# A nanobody against a DUF4176 domain-containing protein

The target is a DUF4176 domain-containing protein from unclassified Sarcina.

Target sequence: MISRGRFSFRETEEGDENSMTQWSGILPPGSVVMLKGATRRLQIMGLVQANAETKKLYDYCAVPFPEGYAGPNRVIMFQHEDIDRIYAVGHLDEGTYSFLDHAEQRLRDLREGKMTFEEAMRTPWKKGAPNEI

Starting nanobody, numbered sequentially along the chain: QVQLQESGGGLVQPGGSLRLSCAASGSTSSIFAMGWYRQAPGKQREQVATINLGGITDYADSVKGRFTISRDNAKNTVYLQMNSLKPEDTAVYYCNAERPVTIFLSRNSWGQGTQVTVSS

The two are predicted to dock like this:
């Protein structure tokens, strides 16, 4: 199963019309969204976040758009279902698709207890290539 | 640091109402969600209601239709309107504020709790 819906968005990547709203599944970092009931846009900064005490998982962390990251005090965490509108999807390439697959697997592993939260924080999203930052 | 001050608890008869308030002070600009949890004797602490920055609420099934969470326009105070109270609602109610501590983790700040007792 292709399963991610990412391929259907790729078919409309130029946004000939409103097709960008057809994205299904977890959004990549760099995506710009607005939450239900909010008036300010957010830029998704990372995936798979958690509350240290309750272990509640969040799909995303984000920062205000267009200002960007200004320290942890400006980070907001939320679920995919909190999103009202997608203004832009982050850059898509093979690296993006691989990362999204890893992020979804990590969420499953955390929910099933196969990975501890501390382990997730220490584990790189993918095996590092020598030239990666 | 976030400090939470709860008020509004007390003794009430079944079918009565109470309104809990929680005011947040200190480093409040990073709070992205607030809510109420409760703990009855011999039970685990459970979520009652939460509200995020976008105004999205989430309620425990046992309180849906009876409790309403709301947030002050200033965004530093959260309220819990509790109607049609039942003896089963007897618990210590804790205010909660969730804030990021790193780009990957959040933590809770907790109030000291306010007792709600529903008894005839």
């Amino acid at each position: 199963m292709i399963s991610r819906g990412r391929f259907s968005f790729r078919e409309t990547e130029e946004g000939d019309e409103n097709s960008m709203t057809q994205w299904s599944g977890i959004l990549p970092p760099g995506s710009v969204v607005m939450l239900k009931g909010a008036t300010r846009r957010l830029q998704i900064m990372g995936l798979v976040q958690a509350n240290a005490e309750t272990k509640k998982l969040y799909d995303y962390c984000a920062v205000p758009f267009p200002e960007g990251y200004a320290g942890p005090n400006r980070v907001i965490m939320f679920q995919h279902e909190d999103i009202d509108r997608i203004y832009a999807v982050g850059h898509l390439d093979e690296g993006t698709y691989s990362f999204l697959d890893h992020a979804e697997q990590r969420l499953r592993d955390l929910r099933e207890g196969k990975m501890t939260f501390e382990e997730a924080m220490r584990t790189p999203w993918k095996k590092g290539a020598p030239n990666e930052i | 640091q976030v400090q939470l001050q709860e008020s509004g608890g007390g003794l009430v008869q079944p079918g009565g109402s109470l309104r809990l308030s929680c005011a947040a002070s200190g480093s409040t600009s990073s709070i992205f969600a607030m809510g109420w949890y409760r703990q009855a004797p011999g039970k685990q602490r459970e979520q009652v209601a939460t509200i995020n920055l976008g105004g999205i609420t989430d309620y425990a099934d046992s309180v849906k239709g009876r409790f309403t969470i709301s947030r002050d326009n200033a965004k530093n105070t959260v309220y819990l309107q509790m109607n049609s109270l039942k003896p089963e609602d007897t618990a210590v109610y804790y205010c909660n504020a969730e804030r990021p501590v790193t780009i990957f983790l959040s933590r809770n700040s907790w109030g000291q709790g306010t007792q709600v007792t529903v008894s005839s």

All structures and changes in binding described here are computed predictions, not measurements.

## CDR2 and the middle of CDR3

Problem: What does I56L/I103L do to the predicted strength of the complex?

Solution: It weakens it. In the starting binder, I56 in CDR2 rests against target K36, and I103 in CDR3 against target M45 and Y69. The variant cannot be placed reliably, so its contacts offer no explanation. The starting design remains the parent sequence, on which the next variant is built.

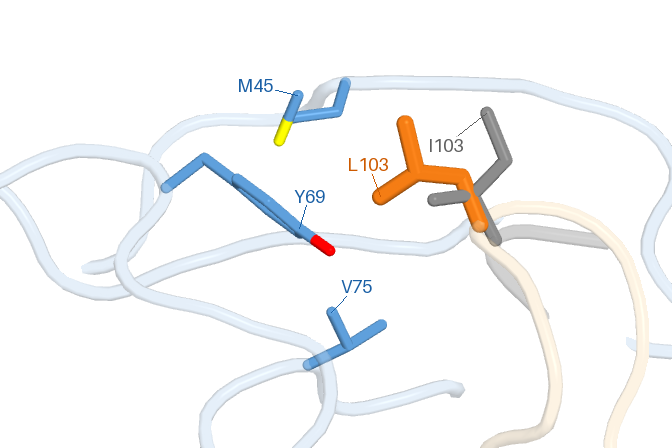
Binder I103L near target M45, Y69 and V75, with the old side chain gray, the new one orange and target residues blue. Only one of the repeated predictions is pictured each time, with dashes for its possible hydrogen bonds; the description keeps to bonds found in a majority of the models.

Problem: Give a verdict on I56L/F104H/N108S: is modelled binding tighter, looser or the same?

Solution: Much tighter. Binder position 56 trades target K36 for D82. In CDR3, H104 keeps the backbone pairing with target A50 but loses the hydrogen bond to Q49, while S108 still bonds to target N51 and holds E53 through its backbone only. Binder R107 and W110 gain packing against target E53 and T54, respectively. This variant cannot apportion the credit, and all three mutations enter the parent sequence.

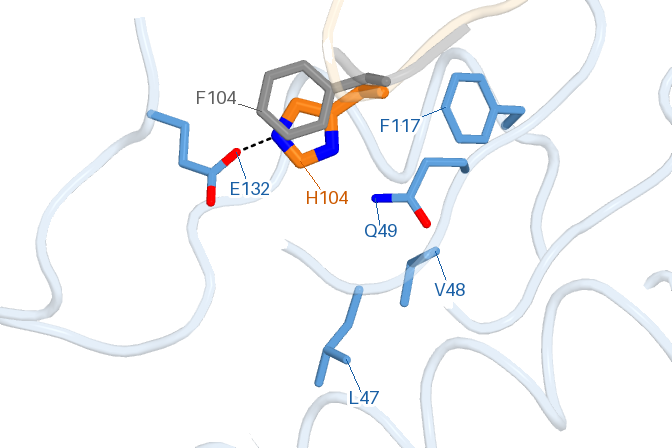
Binder F104H near target L47, V48, Q49 and F117.

## CDR1 and the CDR3 loop

Problem: Is S30F/F32M/R107H expected to leave affinity intact?

Solution: No, predicted affinity drops sharply. In the parent sequence, CDR1 sets S30 against target N73 and F32 against Y58, I76 and M77, while binder R107 forms a salt bridge with target E53. The variant has no dependable pose. Lost aromatic packing or lost charge could be responsible.

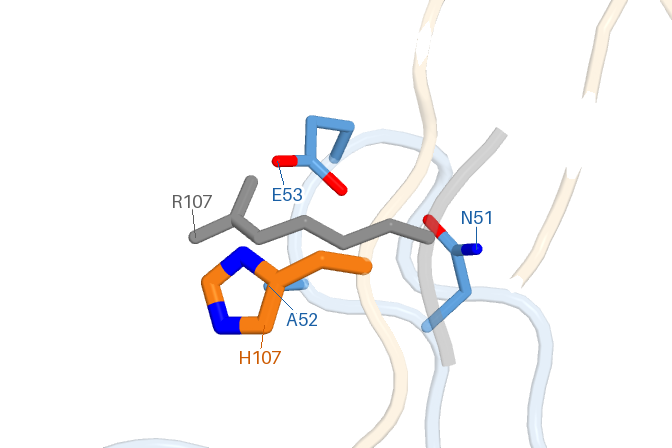
Binder R107H near target N51, A52 and E53.

Problem: State whether T102G is favourable or unfavourable for predicted binding.

Solution: Unfavourable. T102 in CDR3 only grazes target M77, and glycine makes no lasting contact. So small a change explains little, though glycine may make the loop too flexible.

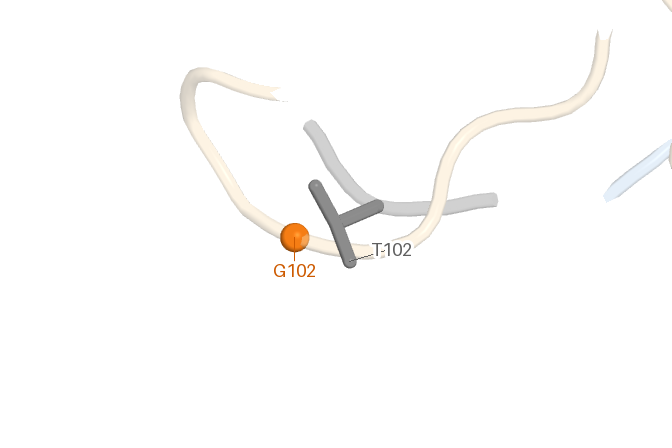
Binder T102G, with no target residue close enough to draw.

Problem: Does H104F do anything to modelled binding at all?

Solution: Yes, it weakens it. This reversal keeps the backbone pairing with target A50 and even restores the hydrogen bond to Q49, so the contacts do not explain the loss. It does suggest that histidine contributes to the earlier gain, and H104 stays.

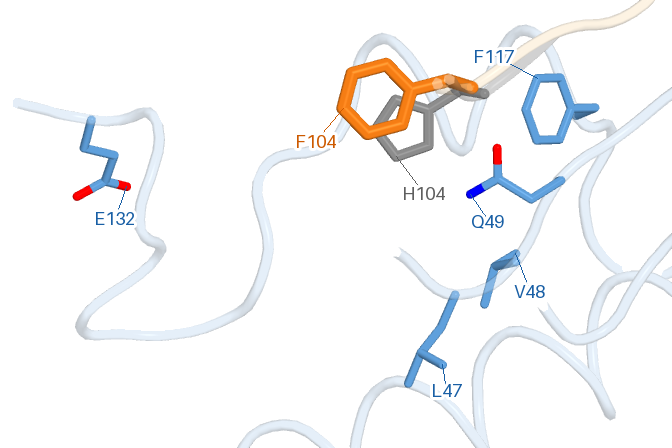
Binder H104F near target L47, V48, Q49 and F117.

Problem: After F32E/D58S/L105P, how well is this binder expected to bind?

Solution: Probably far less well, and no convincing pose emerges. F32E puts a charge where the binder meets target Y58, I76 and M77. D58S removes a CDR2 salt bridge to target K56. L105P replaces a leucine lying against target A52 and F117, and may distort CDR3. Any of these could matter.

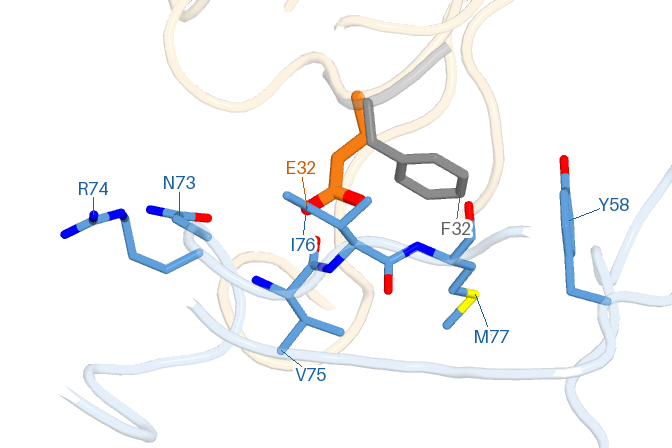
Binder F32E, laid onto the earlier design's pose, near target Y58, I76 and M77.

Problem: What does I103L/H104F do to the computed strength of the complex?

Solution: It weakens it. Binder position 103 exchanges a backbone hydrogen bond to target Q49 for packing against Y69 and V75. Binder F104 bonds to target Q49 but loses the pairing with A50. Since H104F is unfavourable alone, the leucine need not be at fault.

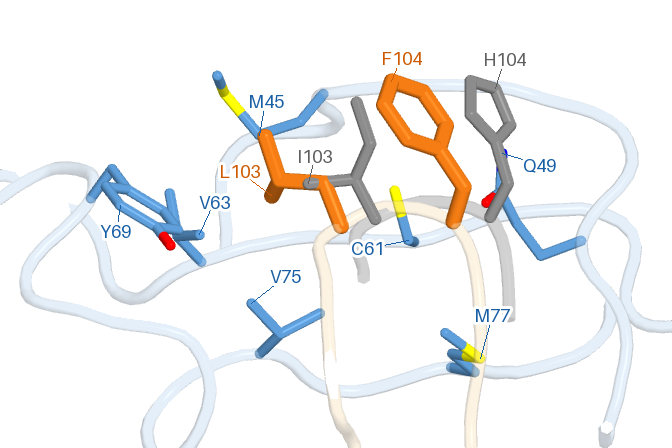
Binder I103L/H104F near target M45, Q49, Y69 and V75.

## The end of CDR3 and the neighbouring loops

Problem: Give a verdict on R107L/S108Y: is predicted binding tighter, looser or the same?

Solution: Much looser, with no trustworthy placement. Leucine cannot reproduce the salt bridge from binder R107 to target E53, and tyrosine may be too large where binder S108 bonds to target N51 and E53. Their effects cannot be separated.

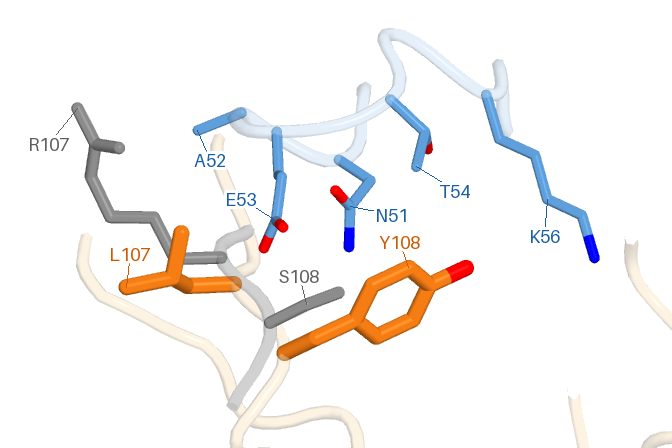
Binder R107L/S108Y near target N51, A52, E53 and T54.

Problem: Does G55T leave the predicted affinity intact?

Solution: Yes, it is about the same. G55 in CDR2 has no stable contact, and threonine merely brushes the target loop at K36 and G37, apparently too lightly to matter. The parent sequence is unchanged.

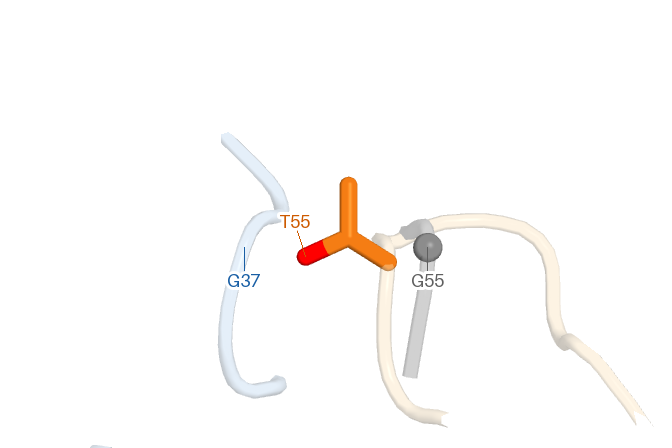
Binder G55T near target G37.

Problem: State whether S106L is favourable or unfavourable for modelled binding.

Solution: Strongly unfavourable. S106 in CDR3 pairs its backbone with target A50 and A52, hydrogen-bonds to N51 and sits against M77. The variant finds no reliable pose. Leucine lacks the hydroxyl and probably crowds this close approach between the chains.

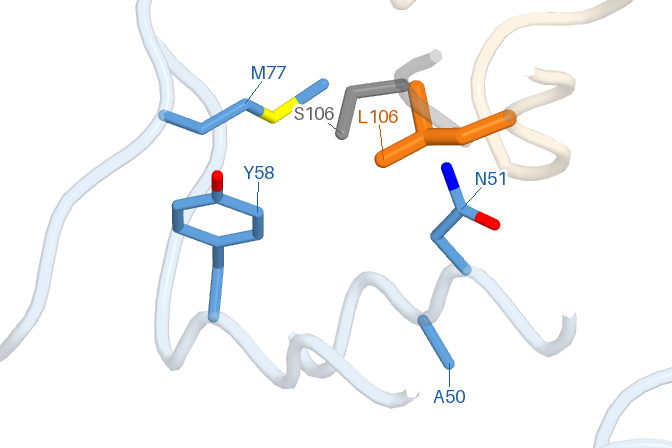
Binder S106L near target A50, N51, Y58 and M77.

Problem: Does S30L/S106V do anything to predicted binding at all?

Solution: Yes, it weakens it greatly, leaving the pose uncertain. Leucine adds bulk where binder S30 meets target N73, and valine cannot make the side-chain bond from binder S106 to target N51. The S106L result casts suspicion on position 106, but S30L may contribute.

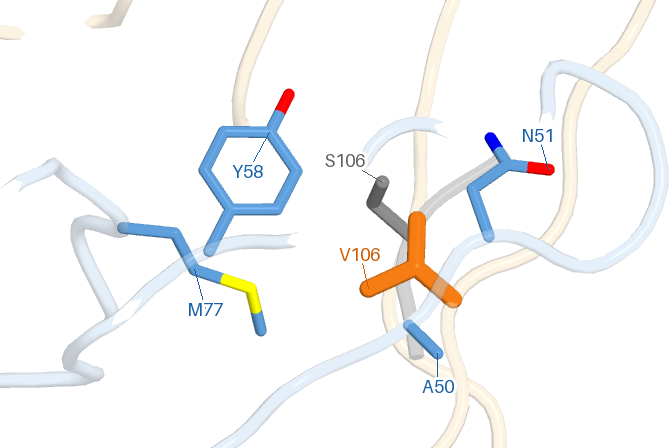
Binder S106V near target A50, N51, Y58 and M77.

## CDR3 at the target's nonpolar patches

Problem: After I103L alone, how well is this binder expected to bind?

Solution: Probably better than before. Binder L103 keeps the backbone hydrogen bond to target Q49 and adds packing against M45, C61, Y69 and V75. Leucine branches farther from the backbone than isoleucine, which may suit this largely nonpolar patch. Both earlier variants with L103 also carry F104, so the benefit appears to depend on context. I103L joins the parent sequence.

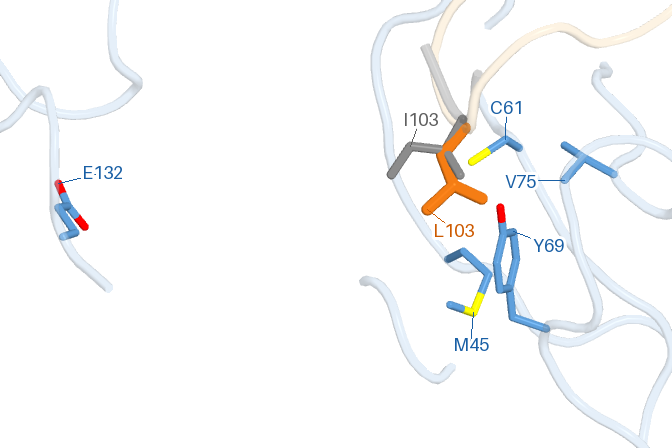
Binder I103L near target M45, C61, Y69 and V75.

Problem: What does L56K/L103W do to the modelled strength of the complex?

Solution: It weakens it severely, and the binder cannot be positioned with confidence. Tryptophan may overfill the target patch around M45 and Y69 that accommodates binder L103. Lysine might seem a good partner for target D82, which binder L56 touches, but its separate effect is unknown.

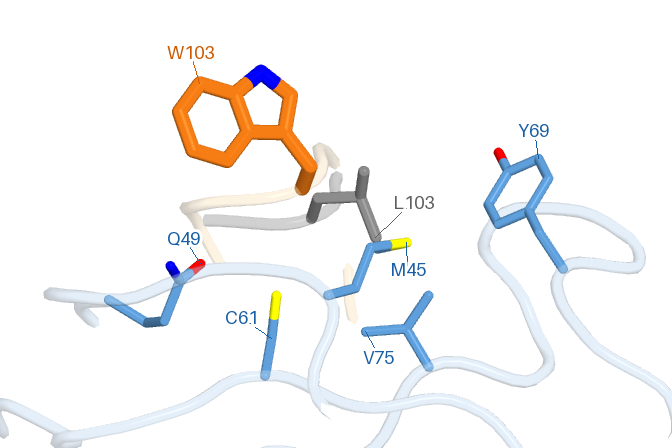
Binder L103W near target M45, C61, Y69 and V75.

Problem: Give a verdict on L105D/R107S: is computed binding tighter, looser or the same?

Solution: Much looser, without a settled pose. Aspartate brings a charge to where binder L105 meets nonpolar target A52 and F117, while serine removes the salt bridge to target E53. Either could be costly.

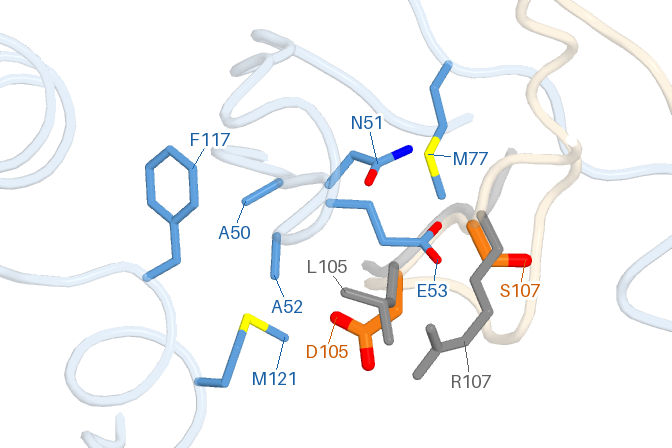
Binder L105D/R107S near target A52, E53, F117 and M121.

## CDR2 and CDR3 along the target's strands

Problem: Does N52M/G55T leave the predicted affinity intact?

Solution: No, predicted affinity actually increases. In CDR2, N52 only skims target D82, whereas M52 lies against F78, a plausible match of methionine with an aromatic ring. Binder T55 again brushes target K36 and G37, and binder P100 loses contact with target N73. G55T looks neutral in the earlier background, so M52 is the likelier contributor, though it is not tested alone. Both mutations are carried forward.

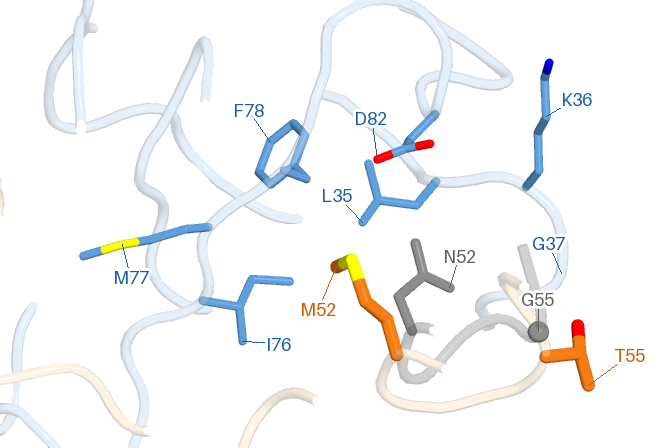
Binder N52M/G55T near target K36, G37, F78 and D82.

Problem: State whether P100F/L105I is favourable or unfavourable for computed binding.

Solution: Unfavourable. In CDR3, F100 keeps target V75 and adds M45, Q49, P72 and M77, while I105 leaves target A52 for M121 and a backbone bond to Q49. Other contacts appear too, but binder S30 loses target N73, and binder L56 loses target K36 and D82. The pair may shift the binder at the other loops' expense, and it is not kept.

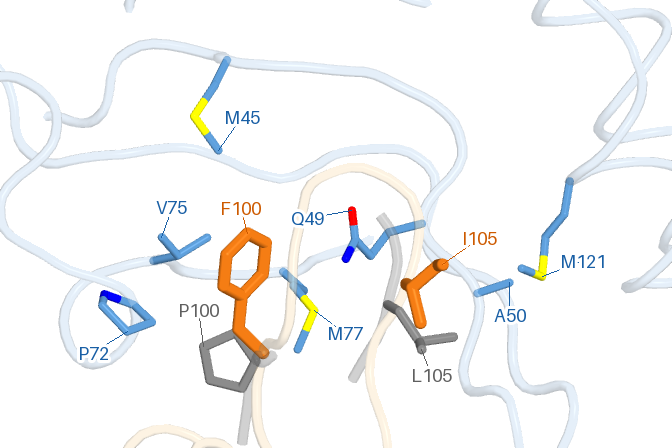
Binder P100F/L105I near target Q49, P72, V75 and M121.

Problem: Does S106G do anything to predicted binding at all?

Solution: Yes, it weakens it greatly. Backbone pairing with target A50 and A52 survives, but the bond to N51 and the packing against M77 disappear. Binder E98 also loses packing against target N51, and binder L103 its bond to target Q49, despite new CDR2 contacts. Glycine adds no bulk, so the serine side chain itself appears important.

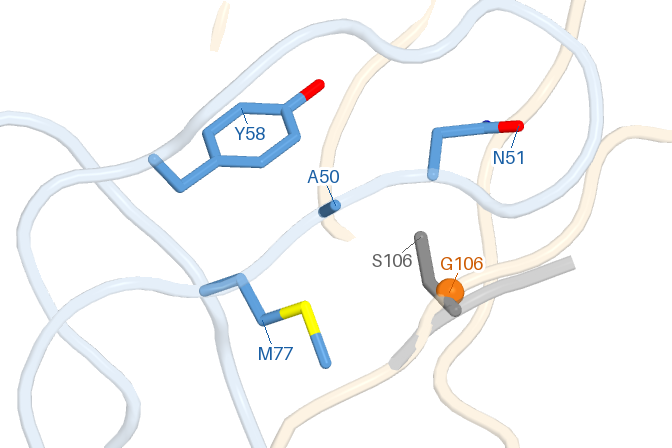
Binder S106G near target A50, N51, Y58 and M77.

## The whole interface

The best design carries N52M/G55T/I56L/I103L/F104H/N108S. It has a confidently modelled interface and is predicted to bind far better than the starting nanobody.

Final sequence: QVQLQESGGGLVQPGGSLRLSCAASGSTSSIFAMGWYRQAPGKQREQVATIMLGTLTDYADSVKGRFTISRDNAKNTVYLQMNSLKPEDTAVYYCNAERPVTLHLSRSSWGQGTQVTVSS

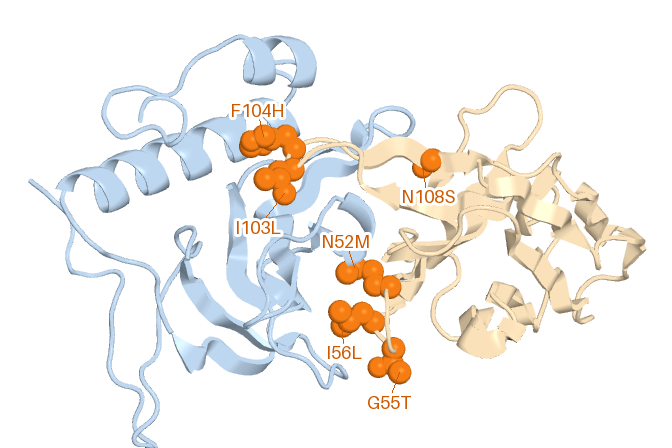
The final complex, with the target pale blue, the binder pale orange and side chains that differ from the start as orange spheres.

The predictions favour a CDR3 whose backbone pairs with target A50 and A52 through binder positions 104 and 106. Histidine is preferred to phenylalanine at 104, and small, polar serine at 106. Binder E98, S106 and S108 hydrogen-bond to target N51, while positively charged R107 pairs with target E53.

Around this polar core, the predictions favour nonpolar binder side chains: leucine at 103 against target M45, C61, Y69 and V75, and probably methionine at 52 against target F78. Binder F32, L56, P100 and L105 supply further packing, although they, like R107 and S108, are changed only in combinations.

The changes to avoid, according to the predictions, are glycine at 102 or 106, leucine at 106 and phenylalanine at 104. Combined mutations also warn, less directly, against large aromatics at 100, 103 or 108, acidic residues at 32 or 105, and removing the positive charge at 107.